Engineer: A histidine sits on a loop just ahead of a pair of prolines, marking the site on our target, a LuxR family transcriptional regulator from Intrasporangium.

The target sequence is: MTEGQAPSQVHSLGDLVPVSSRHHDAASAGIVDLAEAAREAIEAARASKHGKGTRVLWTGPHQRLVVVGLTAGAKLAEHASPPAASLQVLAGTVRLCAGDEAEWVVRSGEVVAIPPERHAVDAVTESAFVLTVSLDPHGAL

The starting minibinder, 76 residues long, is: MNLTEDEIFDLIVKAYKAGGYGEVRAEIDSNPNYSPEQREEAYRVLNFAFRFMYDNLGDSTPEEAFRDYLARRAAR

This is the structural model for those sequences.
Amino acid sequence: MTEGQAPSQVHSLGDLVPVSSRHHDAASAGIVDLAEAAREAIEAARASKHGKGTRVLWTGPHQRLVVVGLTAGAKLAEHASPPAASLQVLAGTVRLCAGDEAEWVVRSGEVVAIPPERHAVDAVTESAFVLTVSLDPHGAL
Amino acid sequence: MNLTEDEIFDLIVKAYKAGGYGEVRAEIDSNPNYSPEQREEAYRVLNFAFRFMYDNLGDSTPEEAFRDYLARRAAR
Repeated sequence: MTEGQAPSQVHSLGDLVPVSSRHHDAASAGIVDLAEAAREAIEAARASKHGKGTRVLWTGPHQRLVVVGLTAGAKLAEHASPPAASLQVLAGTVRLCAGDEAEWVVRSGEVVAIPPERHAVDAVTESAFVLTVSLDPHGAL
Repeated sequence: MNLTEDEIFDLIVKAYKAGGYGEVRAEIDSNPNYSPEQREEAYRVLNFAFRFMYDNLGDSTPEEAFRDYLARRAAR
């Protein structure tokens, strides 16, 4: 079949940059297809009573990555900020709010640092985003 | 030795009510009443609270986190 001939079309055909399944099985390497994860998170959000779906991408001793899907108008309620975090939009548009006056409208392909204060996320449209969270920063720095 | 259950719950409530991690961390750092062992547990409680919060993406309560922490502590 054609699987051995032209896998990665994001780049030039025959190039080795972002290697497809030709040399590595994505599942065995721990590689996650973010477009697929976004679709799955949105589908989970649609099936959820509260319009929210999640898929944990990776959990390590100091970092957690999760894809969140939200139906339009759904939200992540206000909560305390972690040691550090960013919000990267994969599909749709969200609004990050901190306090009564600060807000950031973040669109697909954009990323924002989450401020070190209480914050909430509102889905302006049906959306999916990656939360990258720093955790357990124990240590003397 | 270890923190009491009341002290653990109080830290978790502080984590949930704070602006963020840094505020509570600074309080732990500067608390003169902790032994070294108690301070290390306080850091573990704080880190646990934020991991629990972010595993549940704002849908959790300090009571749920506390109950889970105690269950894990007892299993050790």

How do they meet?

Analyst: The structures and binding outcomes here all come from computation, not measurement. That histidine is the target's His79, and the binder's Tyr54, on its third helix, hydrogen-bonds to it. The same helix reaches the target's tail around Asp136 and His138, while the loop after the binder's first helix meets the target's Ser81 and Arg118. Each round is compared with the template, the best design so far.

Engineer: We begin with N47L. Asn47, on the binder's third helix, rests against the target's Asp136 and hydrogen-bonds to it. What happens?

Analyst: The mutation is computed to be unfavorable. Leucine still packs there but cannot make the hydrogen bond, and the binder's Tyr43 and Tyr54 lose contacts too. A branched hydrocarbon probably fits poorly beside this acidic residue.

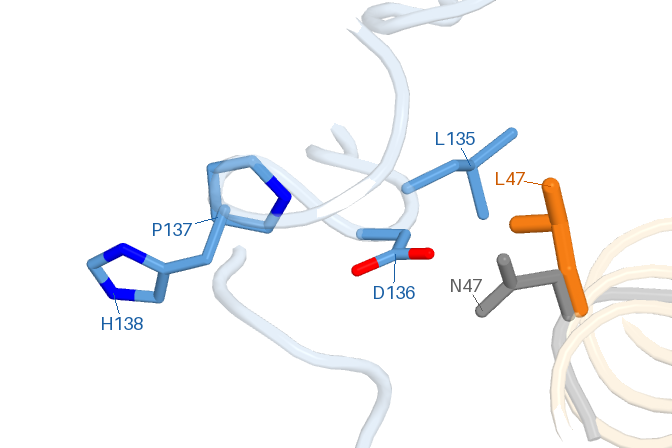
N47L beside the target's Asp136 and His138, with the old side chain gray, the new one orange and target residues blue. The close-ups each come from a single predicted structure, whose polar contacts are dashed; the text counts only contacts that most of the models share.

Engineer: What about E40S with R44A, on the same helix? Glu40 hydrogen-bonds to the target's His138, and Arg44 has no consistent contact.

Analyst: The pair is favored by the calculation and becomes the template. Ser40 keeps the hydrogen bond, and Ala44 packs against the target's Gly139. Shorter side chains may let the tail lie closer, though neither mutation can be credited separately.

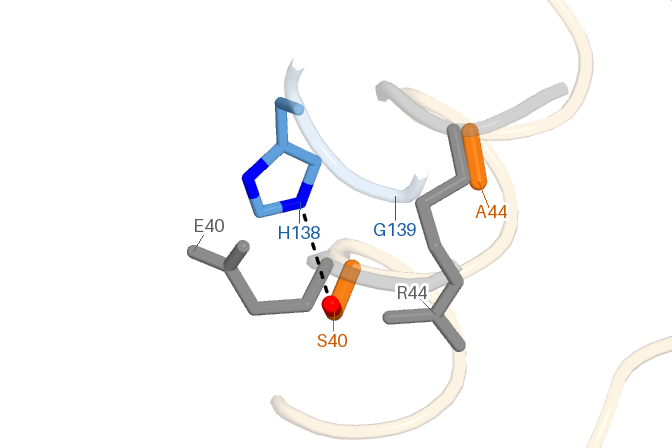
E40S and R44A near the target's His138 and Gly139.

Engineer: Now N47S with Y54I. In this template, Asn47 bonds to the target's backbone at Asp136 and His138. Tyr54 bonds to its His79, His119, Arg64 and Ala80, and lies against His79, Pro82, Leu131 and Val133.

Analyst: That is predicted to be very harmful, leaving no reliable binding mode. Isoleucine has neither tyrosine's reach nor its hydroxyl, a plausible cause, but the serine may contribute.

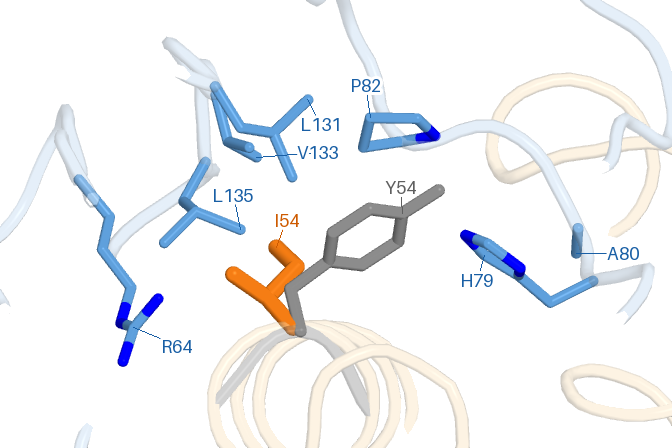
Y54I, laid onto the earlier design's pose, among the target's His79, Pro82, Leu131 and Val133.

Engineer: And F50Y with Y54P? Phe50, a helical turn before Tyr54 and its histidine contacts, covers the target's Ala80, Ser81 and Pro82.

Analyst: The calculation strongly disfavors them and cannot place the binder with confidence. Proline removes the ring at 54 and tends to disrupt helices, so it may be the larger problem. The added hydroxyl at 50 cannot be judged separately.

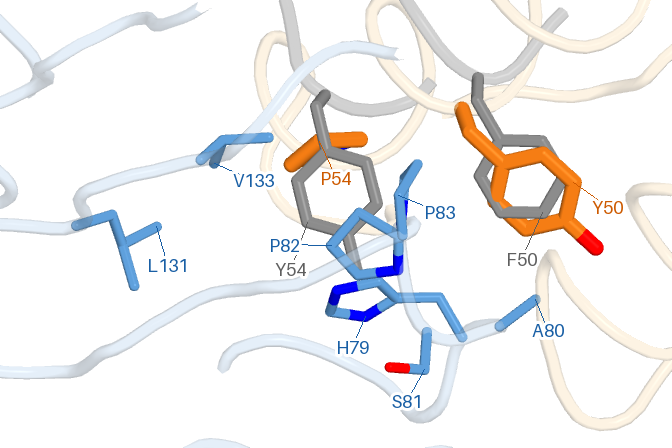
F50Y and Y54P by the target's His79, Ala80, Ser81 and Pro82.

Engineer: Take G20L with F50W. The binder's Gly20, in the loop after helix one, grazes the target's Ala80 and Ser81, which Phe50 also covers.

Analyst: This is computed to be highly unfavorable, and the pose becomes uncertain. Both mutations add bulk beside the same target loop, so crowding is a reasonable guess.

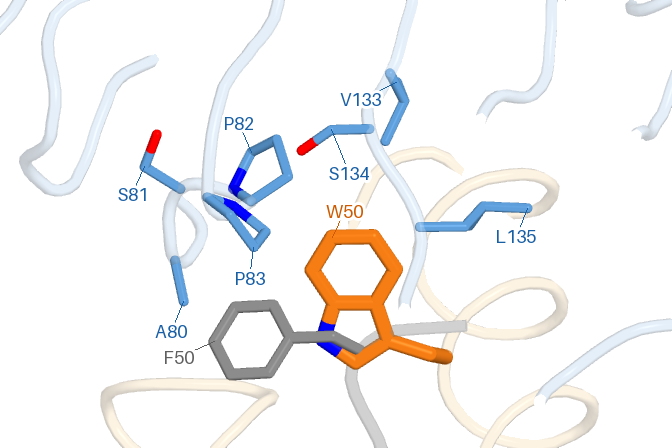
F50W next to the target's Ala80, Ser81 and Pro82.

Engineer: How does Y69E fare? Tyr69, on the binder's fourth helix, has no lasting contact with the target.

Analyst: It is predicted to be very harmful. Glutamate makes no steady contact either, and the binder's Met53 gains packing on the target's Ala80, so the contacts do not explain it. Perhaps the tyrosine supports the binder's own fold.

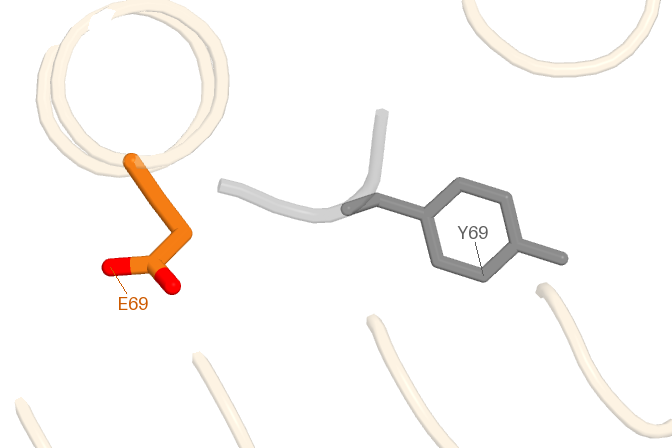
Y69E, with the old binder laid onto the new pose and no target residue close enough to draw.

Engineer: Next is N47G, replacing the asparagine that leans on the target's Asp136 and bonds to the tail's backbone.

Analyst: The calculation favors it, and it joins E40S and R44A in the template. Gly47 only brushes Asp136 and Gly139, but the binder's Phe48 now packs against the target's Leu141, and its Arg51 against Ala140. Clearing space seems to let the tail settle onto the helix, which would also fit leucine's poor result.

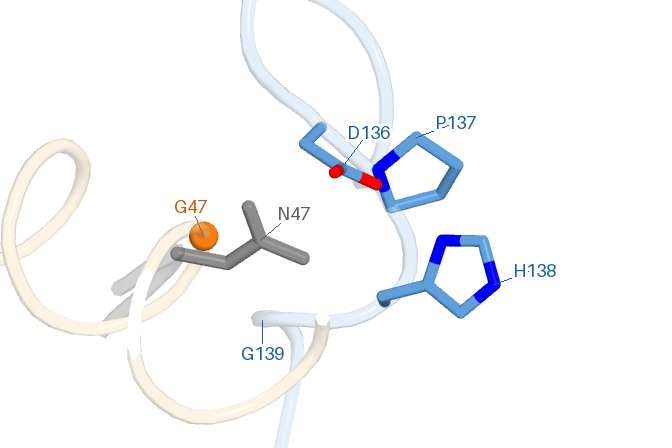
N47G alongside the target's Asp136, Pro137, His138 and Gly139.

Engineer: What of L57S? Leu57, in the loop after helix three, lightly touches the target's Lys52, Thr54, Val66, Val68 and Leu131.

Analyst: It is strongly disfavored by the calculation. Serine just skims the target's Lys52 and Arg64. Leucine probably shields the nonpolar face of these strands, doing more than its light contacts suggest.

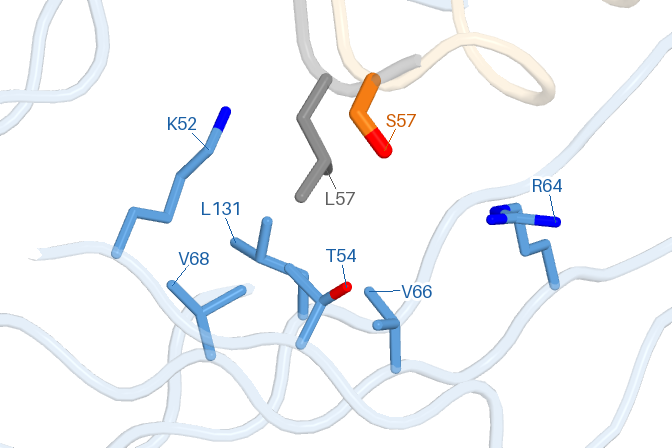
L57S facing the target's Lys52, Arg64, Val66, Val68 and Leu131.

Engineer: Consider A18S with R76K. The backbone of the binder's loop residue Ala18 bonds to the target's Arg118, and Arg76, at the binder's end, lies against the target's Leu141.

Analyst: Together they are predicted to be harmless, with no gain, so the template stays. Ser18 keeps the bond, as expected of a backbone contact, and Lys76 touches Leu141 more lightly.

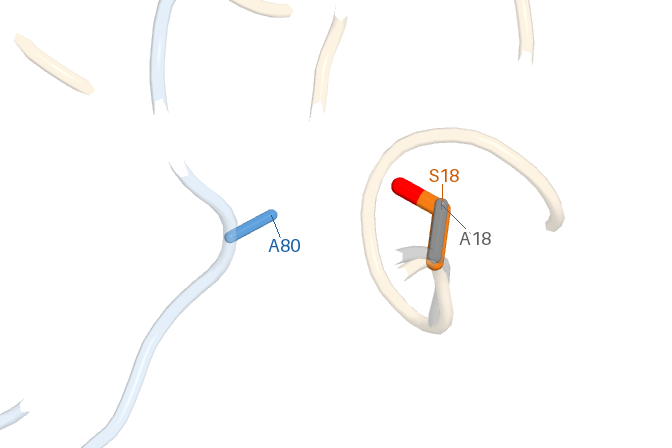
A18S near the target's Ala80.

Engineer: And Y43H? Tyr43, on the binder's third helix, rests against the target's His138.

Analyst: That is computed to be neutral and is not adopted. His43 packs against the same residue, suggesting that either flat ring serves.

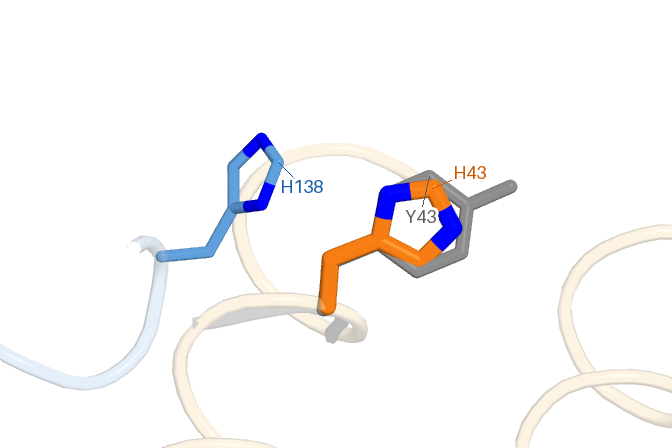
Y43H against the target's His138.

Engineer: Suppose we combine Y54F and L57A. The binder's Tyr54 bonds to the target's His79 and His119, and Leu57 sits loosely over the neighboring strands.

Analyst: The combination is predicted to be severely harmful, with no dependable pose. Phenylalanine keeps the ring but lacks the hydroxyl for those bonds. However, shortening Leu57 was already costly alone, so this does not establish that the hydroxyl is essential.

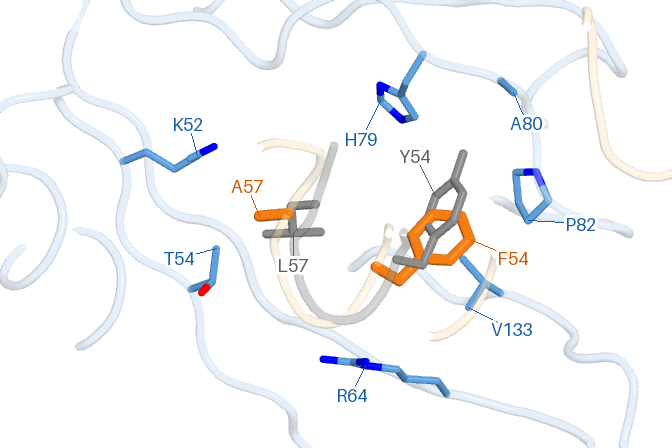
Y54F and L57A near the target's Lys52, Thr54, His79 and Val133.

Engineer: Then R51L with L57F? The binder's Arg51 bonds to the target's backbone at Gly60, Pro61 and Asp136, and packs against Pro61, Leu135 and Ala140. Leu57 has its light strand contacts.

Analyst: The calculation disfavors this heavily. Phe57 packs against the target's Thr54, Val66, Val68 and Leu131, but Leu51 only grazes its neighbors, and the binder's Tyr54 loses its backbone bond to the target's Arg64. Losing arginine's bridge between loop and tail may outweigh the added packing, though the phenylalanine could share the blame.

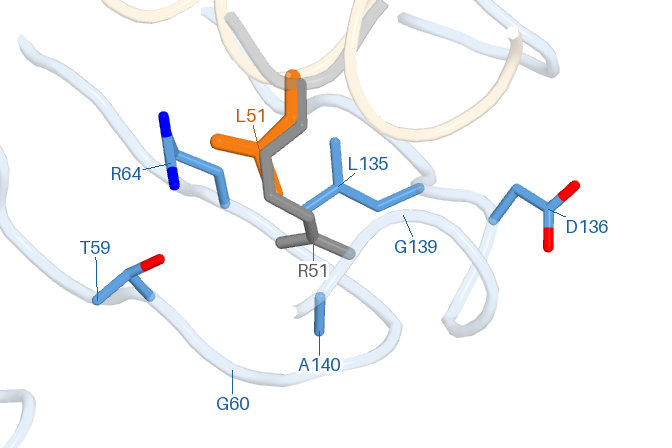
R51L among the target's Gly60, Arg64, Leu135, Asp136 and Ala140.

Engineer: What does F50M do, replacing the ring that covers the target's Ala80, Ser81 and Pro82?

Analyst: It is predicted to be harmless, and the template is unchanged. Methionine touches that loop more lightly, and the binder's Tyr54 loses its bond to the target's Arg64, while Met53 gains packing on the target's Ala80. A flexible nonpolar chain apparently covers enough.

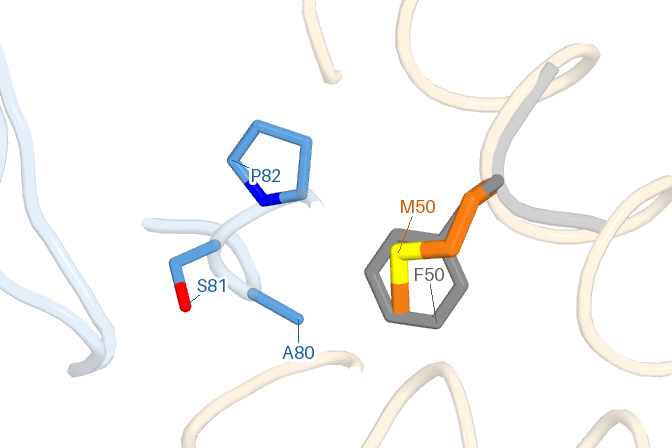
F50M over the target's Ala80, Ser81 and Pro82.

Engineer: Now D55S. Asp55, on the binder's third helix, forms a salt bridge with the target's Arg64.

Analyst: The calculation is indifferent, so Asp55 stays. Serine makes only slight contact with Arg64. The bridge may be worth little because water competes for both charges.

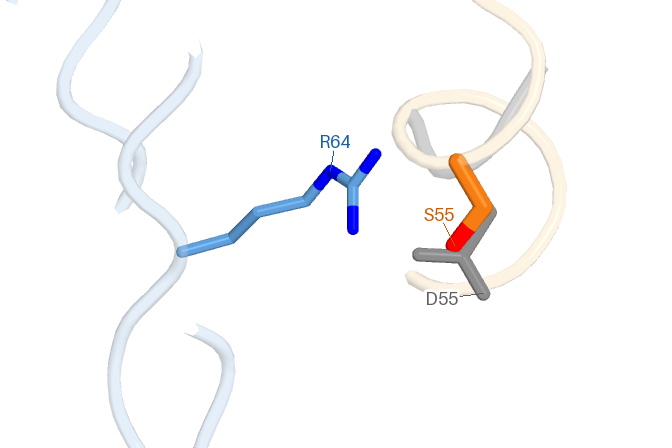
D55S beside the target's Arg64.

Engineer: How about Y21F with R25N, on the binder's second helix? Tyr21 pairs backbones with the target's Ser81, packs against Pro82, Pro83 and Asp136, and hydrogen-bonds to Asp136. Arg25 forms a salt bridge with that aspartate.

Analyst: They are computed to be strongly unfavorable. Phe21 keeps the packing and backbone pairing but loses the bond to Asp136, which Asn25 scarcely reaches. Stripping the carboxylate of both partners is the likely cost, though their shares are unknown.

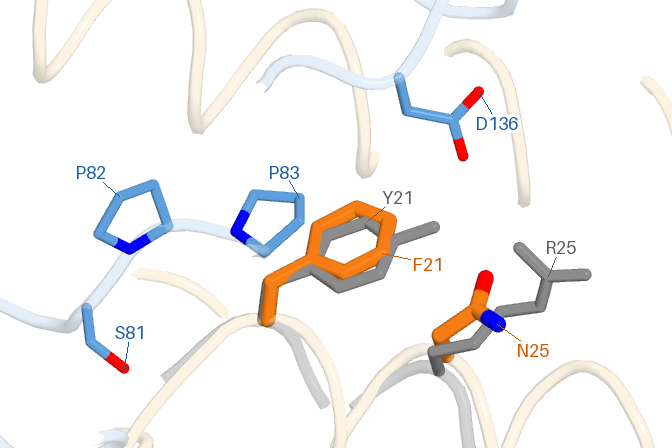
Y21F and R25N around the target's Ser81, Pro82, Pro83 and Asp136.

Engineer: And L57Y, where the binder's leucine skims the target's Val66, Val68 and Leu131?

Analyst: That is disfavored by the calculation. Tyrosine packs against the target's Leu76 and Leu131 instead. The longer ring, with its polar tip, may fit the patch less well than leucine.

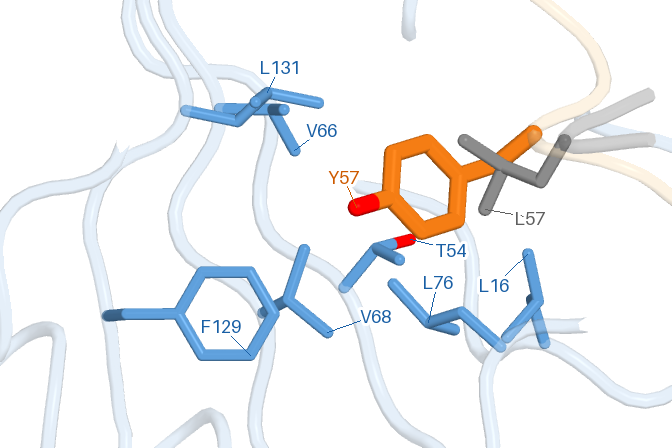
L57Y near the target's Val66, Val68, Leu76 and Leu131.

Engineer: What about L57E with R76P? The binder's Leu57 lies lightly on the strands near the target's Lys52, and its Arg76 rests on the target's Leu141.

Analyst: The pair is predicted to be harmful. Glu57 forms a salt bridge with Lys52 and bonds to the target's Thr54, but the binder's Asp59 loses its own bridge to Lys52, and Pro76 has no steady contact. One charge pair seems merely to replace another while nonpolar cover is lost.

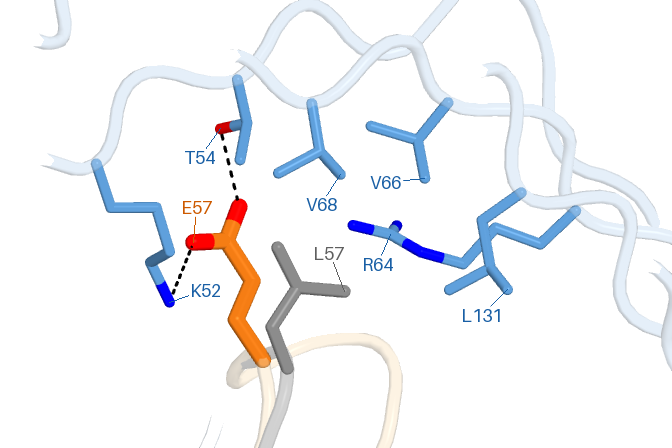
L57E by the target's Lys52, Thr54, Val66 and Val68.

Engineer: Take A44L with F50T. The binder's Ala44 now just brushes the target's His138 and Gly139, while Phe50 covers its Ala80 through Pro82.

Analyst: This is computed to be unfavorable. Leu44 reaches the target's Leu141, but Thr50 packs only against Pro82, and the binder's Tyr43 and Tyr54 lose contacts, although Met53 gains one. Threonine may cover too little, or leucine may displace the tail.

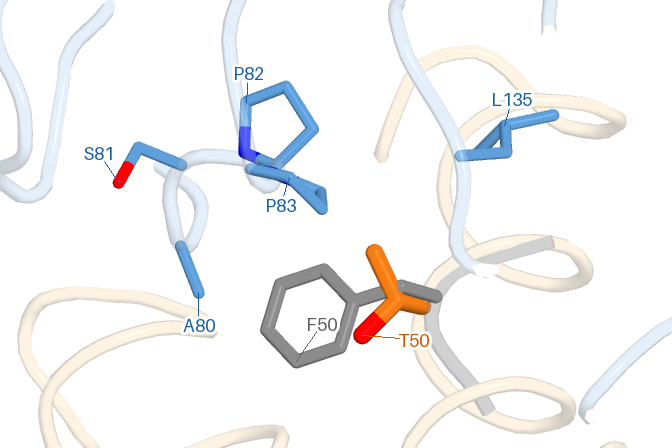
F50T beside the target's Ala80, Ser81 and Pro82.

Engineer: And G19V with F50L? The binder's loop residue Gly19 makes backbone bonds to the target's Ser81 and Arg118, and Phe50 lies over Ser81 and its neighbors.

Analyst: The calculation disfavors them. Val19 keeps the backbone pairing and packs against the target's Glu117, but loses a further bond to Ser81. Leu50 packs against Ala80 and Pro82 only. The binder's Arg51 slips off the target's Pro61, while Ala44 and Leu57 gain packing. Valine may strain a turn suited to glycine, but the mutations cannot be separated.

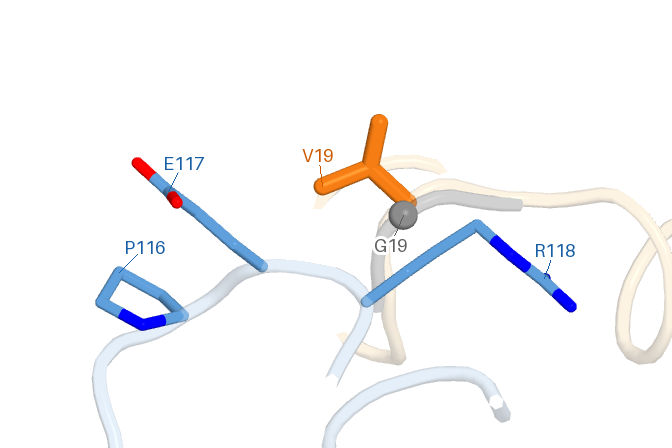
G19V near the target's Pro116, Glu117 and Arg118.

Engineer: Which design comes out best overall?

Analyst: The one carrying E40S, R44A and N47G, which is computed to be far more favorable than the start and has a confidently predicted interface.

Its sequence is: MNLTEDEIFDLIVKAYKAGGYGEVRAEIDSNPNYSPEQRSEAYAVLGFAFRFMYDNLGDSTPEEAFRDYLARRAAR

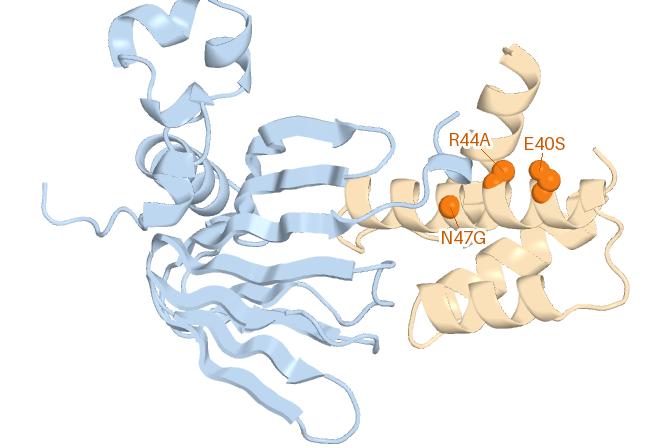
The whole final complex, with the target pale blue, the binder pale orange and the side chains that differ from the start as orange spheres.

Engineer: So what does this target want from a binder?

Analyst: The predictions favor small residues at binder positions 40, 44 and 47, facing the target's tail. In that arrangement the tail's Leu141 lies against the binder's Phe48, Tyr69, Arg72 and Arg76.

They also favor keeping the binder's Tyr54 between the target's His79 and His119, Arg51 reaching the target's backbone, Tyr21 and Arg25 at the target's Asp136, and a glycine-rich loop against its Ser81 and Arg118. That evidence comes from paired mutations, so individual contributions remain uncertain.

Binder position 50 suits phenylalanine or methionine, position 57 prefers leucine, and position 43 accepts tyrosine or histidine, while the salt bridge from Asp55 appears dispensable. The calculations argue against bulk at 47, polar replacements at 57, and exchanging Tyr69 for glutamate.